# Designing a minibinder against a YfiR family protein

The binder covers a surface formed by several helices, a short stretch of strand and nearby loops on a YfiR family protein from Cytophagales. Leucines and valines lie here among serines, lysines and arginines.

Target: MRSASIILFILSSFHFANVVSAQSQEKVYALLMLSFAKGIQWPDLPSGQKFTIGVLEYPPLAAELTTSVGSSKIGTHTVEIKEFAHADEVSNCQIIFIPAYKARQLAQVVNKLGKSSVLIVTNKTDLIQKGSDVNFVLVDGKLRYEVNCKRIEARGMKISSTVRGRGIVVDL

Starting binder, 68 residues: MSFLEFFLENEDFNEEDADYALDQLIDYAWALAGADDDGDDEEEVRRAEARFERRMRRFFERRRRRRR

In silico complex, binder last:
């Protein structure tokens, strides 16, 4: 009885500490994704249309994006943060984030989107080779992002020299 | 209105100004990532935010003076 209580207490304490640390990670991802939203130009995004940032089943990131955007717009576009429960639902967005634990749905998202001008952002080793456009990685323990500029530009998006220059270009 | 919100909404930057502001936002994000790697140091997070806000405030004021 005492041993079970100690184990439960330790697991609960460890779980809460990890949740707090994960919030800081989501803030970092949100700021970088907003940087991509400003540093990339989408074709055929007419005035009055929303700028939609999609998140595949990752509520803490969706919440942090909502907080970081606040009531502001991106340029003249009202911002929508949209959560998708499954790859089949991904539609009508400019950016889609696919978290590492949903990595096996990346191929389905890539197939569904085809040549649509949607920036695909991931955070798991090797996903840039599997069809994501931007991939968060650790290099020597530091957060960086890989970016496939050729794939992005092949779908009509224009990437700024700053977004390209601050990333690890992987379009060879 | 925060400097982040102002940057997100503003489209009348010349190329150099847009690149500078974008670079500062990426630097801020990376400074936050470094604080998480070393643990939960609230002081490091506050310093990163203050530096971003100070740099963006100075940037906005310089830009405003050039446009006068």
């Amino acid at each position: 009885m005492r041993s079970a209580s100690i184990i439960l207490f330790i697991l609960s304490s460890f779980h809460f500490a990890n949740v707090v640390s994960a919030q800081s990670q989501e803030k970092v991802y949100a700021l970088l994704m907003l940087s991509f939203a400003k540093g990339i130009q989408w074709p055929d995004l007419p005035s009055g249309q929303k700028f939609t940032i999609g998140v595949l089943e990752y509520p803490p990131l969706a919440a942090e994006l909502t907080t970081s955007v606040g009531s502001s717009k991106i340029g003249t576009h009202t911002v929508e943060i949209k959560e998708f429960a499954h790859a089949d639902e991904v539609s009508n967005c400019q950016i889609i984030f696919i978290p590492a634990y949903k990595a096996r749905q990346l191929a389905q998202v890539v197939n569904k989107l085809g040549k649509s001008s949607v920036l695909i952002v991931t955070n798991k080793t090797d996903l840039i080779q599997k069809g994501s456009d931007v991939n968060f990685v650790l290099v020597d323990g530091k957060l960086r992002y890989e970016v496939n500029c050729k794939r992005i530009e092949a779908r009509g998006m224009k990437i700024s020299s700053t977004v390209r220059g601050r990333g690890i270009v992987v379009d060879l | 209105m925060s400097f982040l919100e102002f940057f997100l909404e503003n489209e009348d930057f010349n190329e150099e100004d847009a690149d500078y502001a974008l670079d500062q936002l990426i630097d801020y994000a990376w400074a936050l990532a470094g604080a998480d790697d070393d643990g939960d140091d609230e002081e490091e997070v506050r310093r990163a935010e203050a530096r971003f806000e100070r740099r963006m405030r100075r940037f906005f004021e310089r830009r405003r003076r050039r446009r006068r």

All structures and outcomes here come from prediction, not measurement. Each round mutates the current lead, the best design so far, and is compared with it.

## Round 1: N10->L and L25->E

Do N10->L and L25->E strengthen binding? No, predicted binding gets far weaker.

In the starting binder, loop residue N10 hydrogen-bonds through its backbone to target K38, and L25 in helix 2 rests against target L31 and S35. The variant cannot be placed reliably. Burying a charge beside a leucine is a plausible cause, though neither mutation is tested alone.

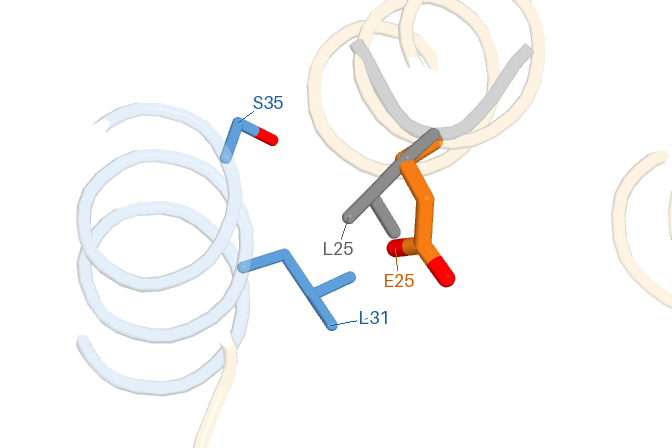
L25->E near target L31 and S35, with the variant overlaid on the earlier pose, the old side chain gray, the new one orange and target residues blue. In every panel, a dashed line is a polar contact in that particular model; the text goes by what most predictions agree on, which may be fewer bonds.

## Round 2: D19->E

Is the interaction likely to be reinforced by D19->E? No, it is likely left as is.

D19 in binder helix 2 hydrogen-bonds to target T162. The longer glutamate also bonds to target S161 and the T162 backbone, but to no apparent benefit, so D19 stays.

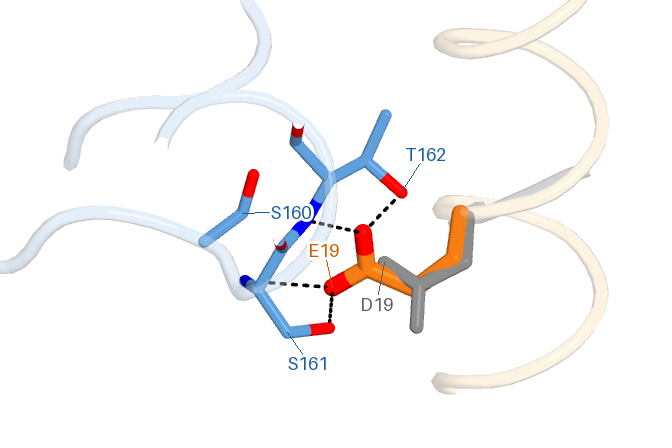
D19->E beside target S160, S161 and T162.

## Round 3: D23->Y and I26->V

Is binding diminished in the D23->Y, I26->V variant? Yes, it is predicted to be diminished.

In binder helix 2, D23 forms a salt bridge with target R166, whereas tyrosine lies against R166 and target T162. Shortening I26 to valine keeps its R166 contact but loses target L32 and S35. A bulky ring may suit this polar spot poorly, though the two effects are not separated.

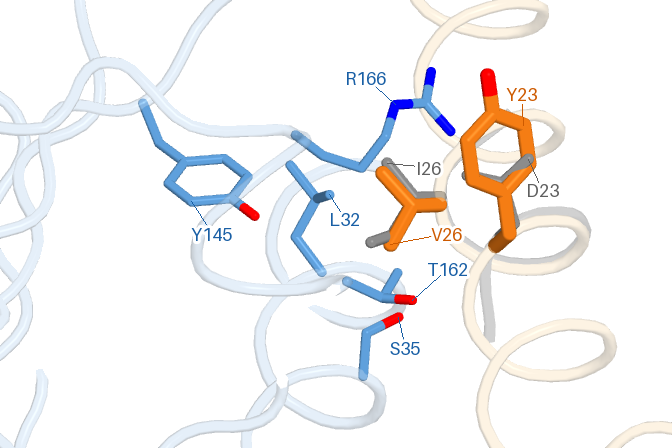
D23->Y and I26->V with target L32, S35, T162 and R166.

## Round 4: E5->D and E9->H

Is the E5->D, E9->H variant worse at binding than the current lead? Yes, it is predicted to be worse.

Both positions in binder helix 1 face a target loop. Aspartate keeps E5's contact with target S72 and adds a hydrogen bond. Histidine loses E9's S72 contact and bonds to target K73 backbone to backbone. Binder L8 also stops nestling against target K38. These losses may outweigh the gains, but neither mutation can be singled out.

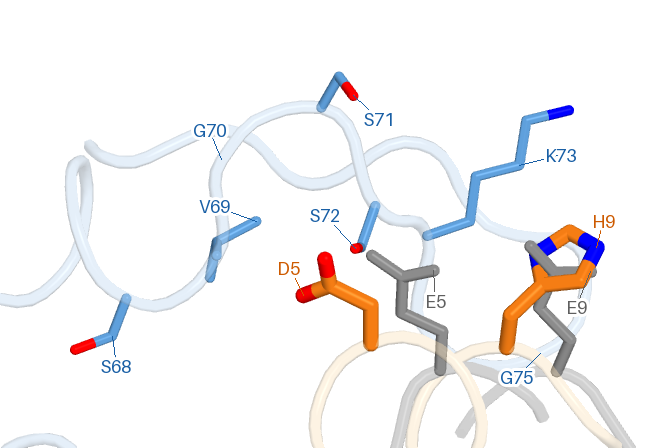
E5->D and E9->H along the target segment from S68 to G75.

## Round 5: E9->P

Does E9->P strengthen binding? No, modelled binding gets weaker.

Binder E9 touches target S72 and K73 and bonds to the K73 backbone; proline only grazes target K38. Binder E5 also loses its contact with S72, and binder F7 its hold on K38. Proline, rigid and lacking an amide hydrogen, probably distorts the end of helix 1.

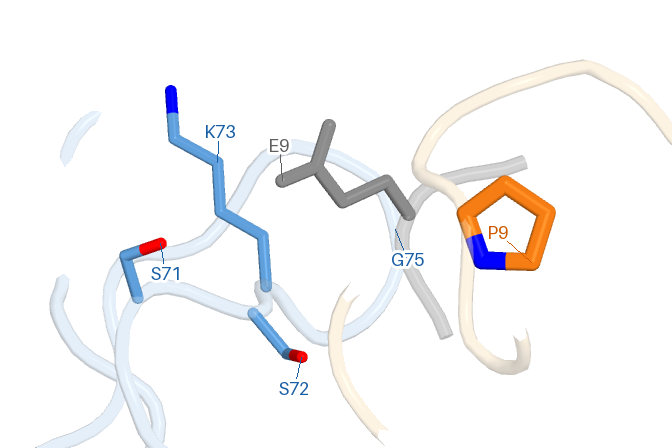
E9->P near target S71, S72, K73 and G75.

## Round 6: N10->A

Is the interaction likely to be reinforced by N10->A? Yes, it is likely reinforced.

Both residues bond to target K38 through the backbone, so the contacts do not explain the gain. Alanine may favor the local shape of the binder's loop. This variant becomes the current lead.

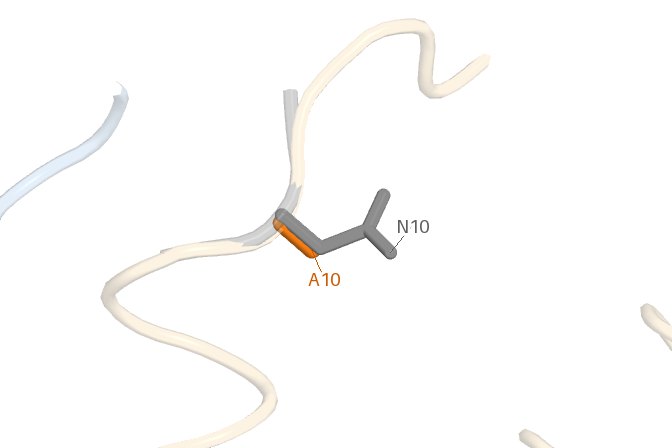
N10->A, with no target residue close enough to be drawn.

## Round 7: L32->Y

Is binding diminished in the L32->Y variant? Yes, the prediction is that it is greatly diminished.

The binder's L32, in helix 2, leans on target K27. Tyrosine reaches target V28 and L31 too, so lost contact is not the explanation. Its hydroxyl may be poorly accommodated among these largely nonpolar neighbors.

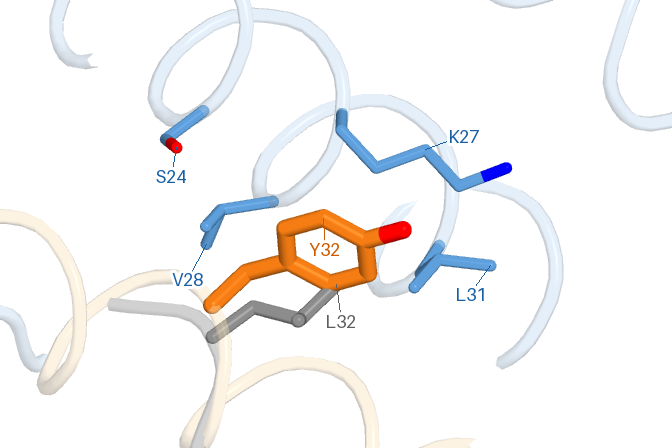
Binder L32->Y against target S24, K27, V28 and L31.

## Round 8: D19->E

Is the D19->E variant worse at binding than the current lead, which now carries A10? No, they are predicted to be comparable.

Here binder D19 bonds to target S161 and T162, and glutamate only to S161. Either acid seems adequate beside these hydroxyls, and D19 stays.

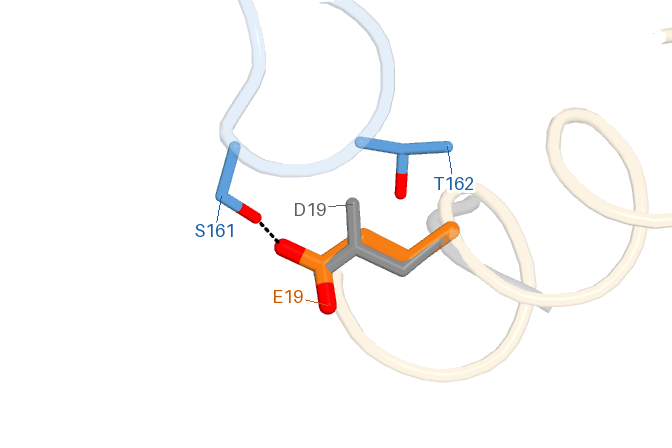
D19->E next to target S161 and T162.

## Round 9: D40->K

Does D40->K strengthen binding? No, predicted binding stays about the same.

D40, in a binder loop, just brushes target V20, while lysine bonds to the backbone of target Q23. A peripheral bond probably gains little over bonding to water. The lead is unchanged.

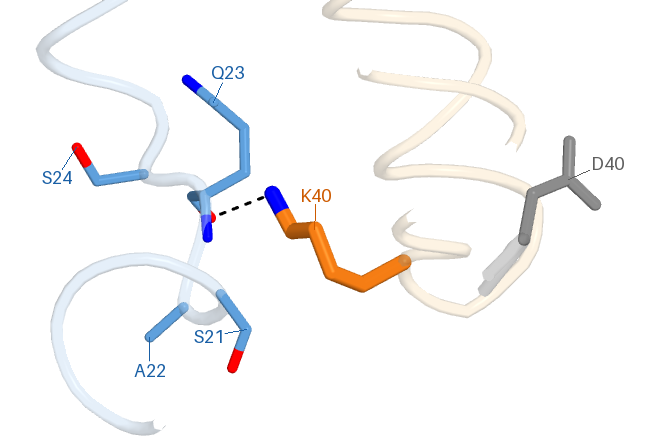
D40->K near target S21, A22, Q23 and S24, with the old binder overlaid on the new pose.

## Round 10: L8->W and G39->I

Is the interaction likely to be reinforced by L8->W and G39->I? No, it is likely to be severely undermined.

L8 in binder helix 1 nestles against target L34 and K38, its backbone bonding to K38 and target G75. Tryptophan instead lies on target S72, the pose shifts, and binder F7 and E9 lose their bonds to target K38 and K73. Binder loop position 39 makes no lasting contact with either residue. An oversized side chain at 8 is the likelier cause, though replacing glycine could also strain the loop.

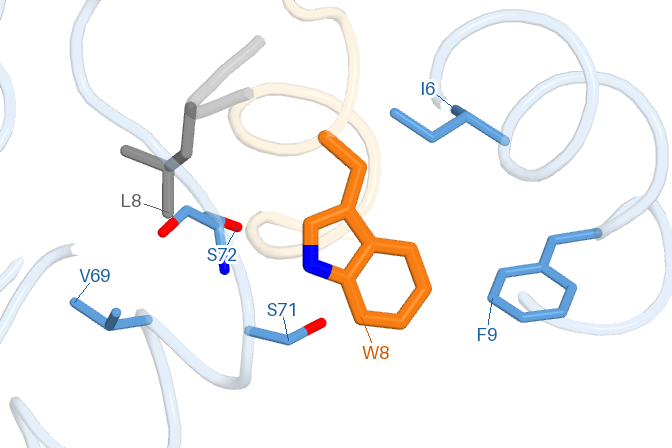
L8->W near target I6, F9, V69, S71 and S72, with the old binder overlaid on the new pose.

## Round 11: E9->A and D23->N

Is binding diminished in the E9->A, D23->N variant? No, it is predicted to be enhanced.

Alanine gives up binder E9's side-chain contacts but bonds backbone to backbone with target K73. Asparagine trades binder D23's salt bridge with target R166 for a hydrogen bond. Binder L4, E5 and L22 gain contacts with target S68, S72 and K38, respectively, while binder W30 loses target L32 and L143. Helix 1 may be seating better, but the credit belongs to the pair, and both mutations are carried forward.

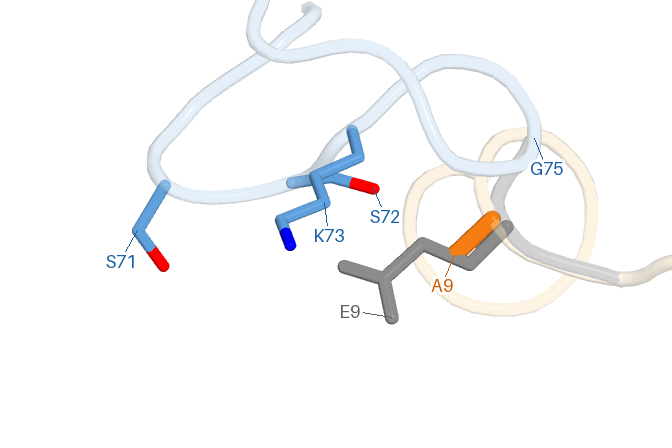
E9->A beside target S71, S72, K73 and G75.

## Round 12: I26->V and D41->T

Is the I26->V, D41->T variant worse at binding than the current lead? No, their computed binding is comparable.

Valine at binder position 26 loses target S35 but keeps target L32 and R166. In the binder's loop, D41 skims target Q23, whereas threonine rests on target V20. Valine seems tolerable here, which hints that tyrosine was the problem in round 3. Neither mutation is kept.

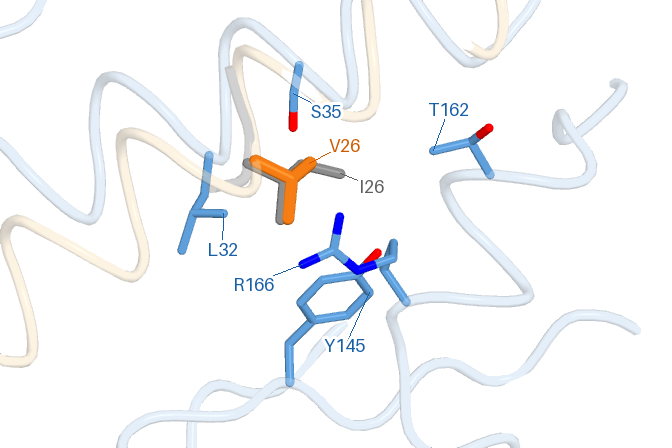
I26->V among target L32, S35, Y145, T162 and R166.

## Round 13: M1->T and W30->E

Do M1->T and W30->E strengthen binding? No, predicted binding stays about the same.

The binder's first residue stays clear of the target either way. W30 in helix 2 covers target R144, Y145 and R166, while glutamate forms a salt bridge with R166. Charge pairing may make up for the lost aromatic surface. The lead is unchanged.

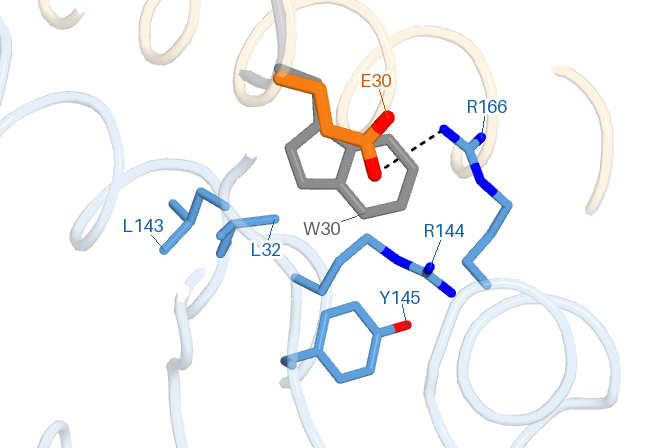
W30->E facing target L32, L143, R144, Y145 and R166.

## Round 14: E5->Q and D36->I

Is the interaction likely to be reinforced by E5->Q and D36->I? Yes, it is likely reinforced.

Glutamine keeps binder E5's contacts with target S72, meets target V69, and bonds to the backbone of target S68 and V69. Its amide can donate hydrogen bonds to carbonyls, which a carboxylate cannot. In binder helix 2, D36 has no lasting partner, but isoleucine settles against target S24. Either mutation could contribute, and both join the lead.

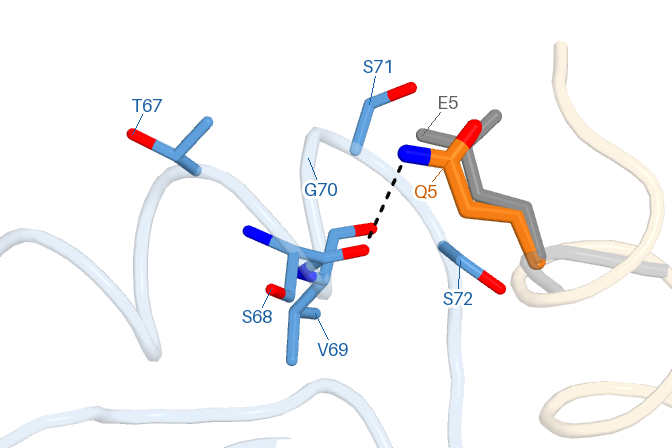
E5->Q along target T67, S68, V69, G70, S71 and S72.

## Round 15: L32->F

Is binding diminished in the L32->F variant? No, it is predicted to be undiminished, though no better.

Phenylalanine keeps binder L32's contact with target K27 and adds target S24 and V28, while binder L4 loses target S68. A ring appears to fit, pointing to tyrosine's hydroxyl as the trouble in round 7, although the lead has changed since then. Leucine stays.

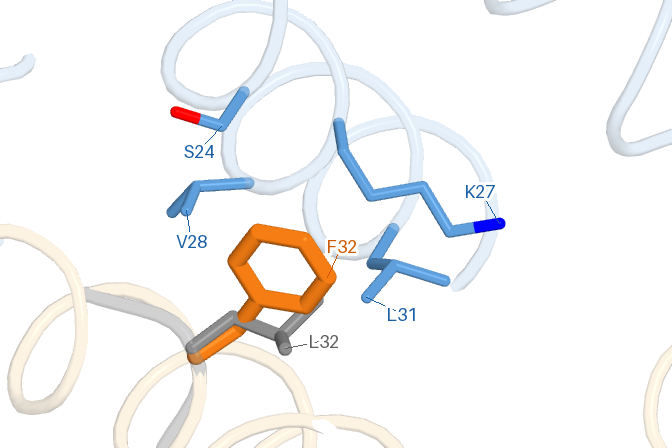
Binder L32->F against target S24, K27, V28 and L31.

## Round 16: F6->R

Is the F6->R variant worse at binding than the current lead? No, they are expected to be comparable.

Neither side chain at this position in binder helix 1 engages the target consistently, which probably explains why such different chemistry matters so little. F6 stays.

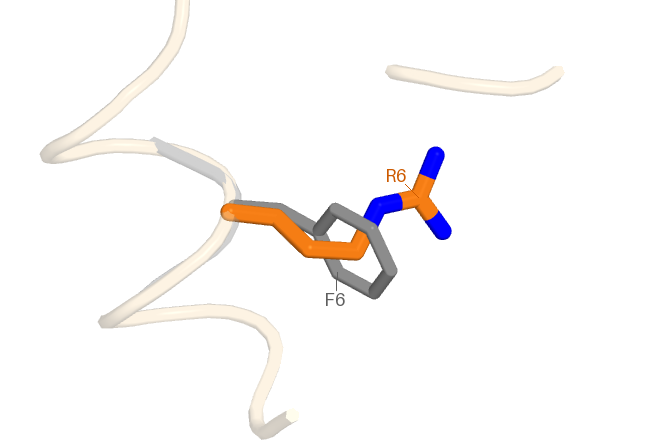
F6->R, with no target residue near enough to be shown.

## Round 17: G34->D

Does G34->D strengthen binding? No, modelled binding stays about the same.

G34 in binder helix 2 has no regular partner, while aspartate forms a salt bridge with target K142. At the rim of the interface, the cost of shedding water may cancel the attraction. The mutation is not kept.

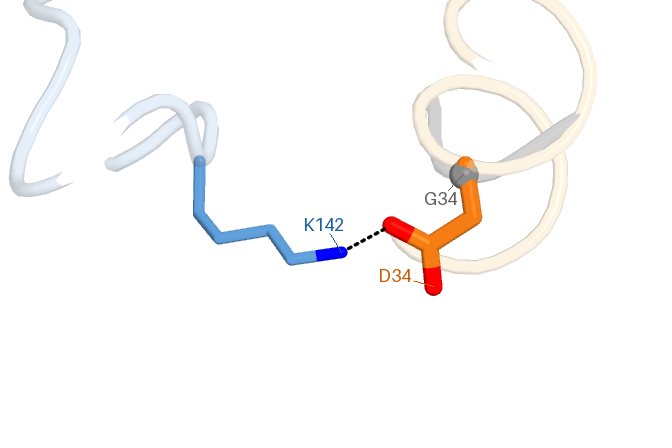
G34->D beside target K142.

## Round 18: F7->I and E11->Y

Is the interaction likely to be reinforced by F7->I and E11->Y? No, it is likely to be greatly undermined.

F7 in binder helix 1 lies against target K38 and bonds to it through the backbone; isoleucine hardly reaches it. Binder loop residue 11 moves from target G75 to K38 on becoming tyrosine. Binder L8 loses target V69, and binder L25 loses target L31. Rearrangement around K38 may unsettle both helices, though neither mutation is isolated.

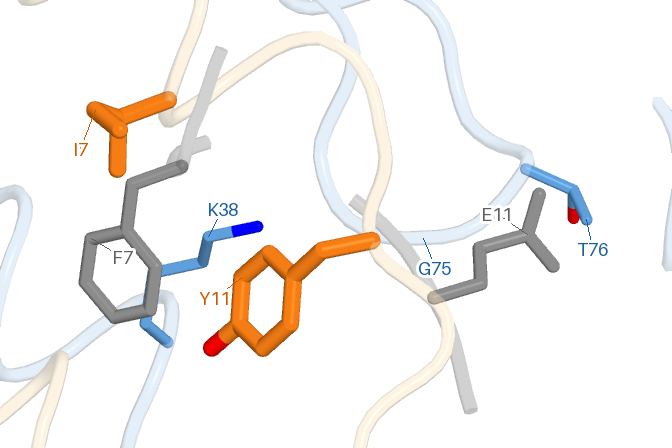
F7->I and E11->Y around target K38, G75 and T76.

## The final design

The best design comes from round 14 and carries E5->Q, E9->A, N10->A, D23->N and D36->I. It is predicted to bind far better than the start, with a confidently modelled interface.

Final binder: MSFLQFFLAAEDFNEEDADYALNQLIDYAWALAGAIDDGDDEEEVRRAEARFERRMRRFFERRRRRRR

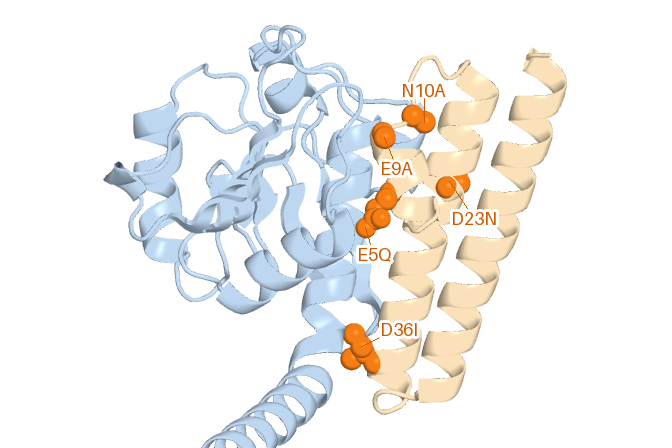
The final complex, with the target pale blue, the binder pale orange and side chains that differ from the start as orange spheres.

## What this target wants

Around binder helix 1, the predictions favor keeping F7 and L8 against target K38 and preserving the backbone bonds from positions 7 to 10 to target K38, K73 and G75. Small alanines suit positions 9 and 10, and glutamine at 5 can bond to the backbone of target S68 and V69.

Along helix 2, they favor nonpolar residues at binder positions 22, 25, 26, 29, 32 and 33, over the target helix running from K27 to G39, with isoleucine at 36 meeting target S24. The polar edge takes an acid at 19 for target T162, and N23 and D27 for target R166. Position 30 appears to accept tryptophan or glutamate.

The predictions argue against proline at binder position 9 and tyrosine at 32. Glutamate at 25, tryptophan at 8, tyrosine at 23 and changing F7 and E11 together are also suspect, on evidence from paired mutations. Extra polar bonds at the rim, from positions 34 or 40, bring no predicted gain.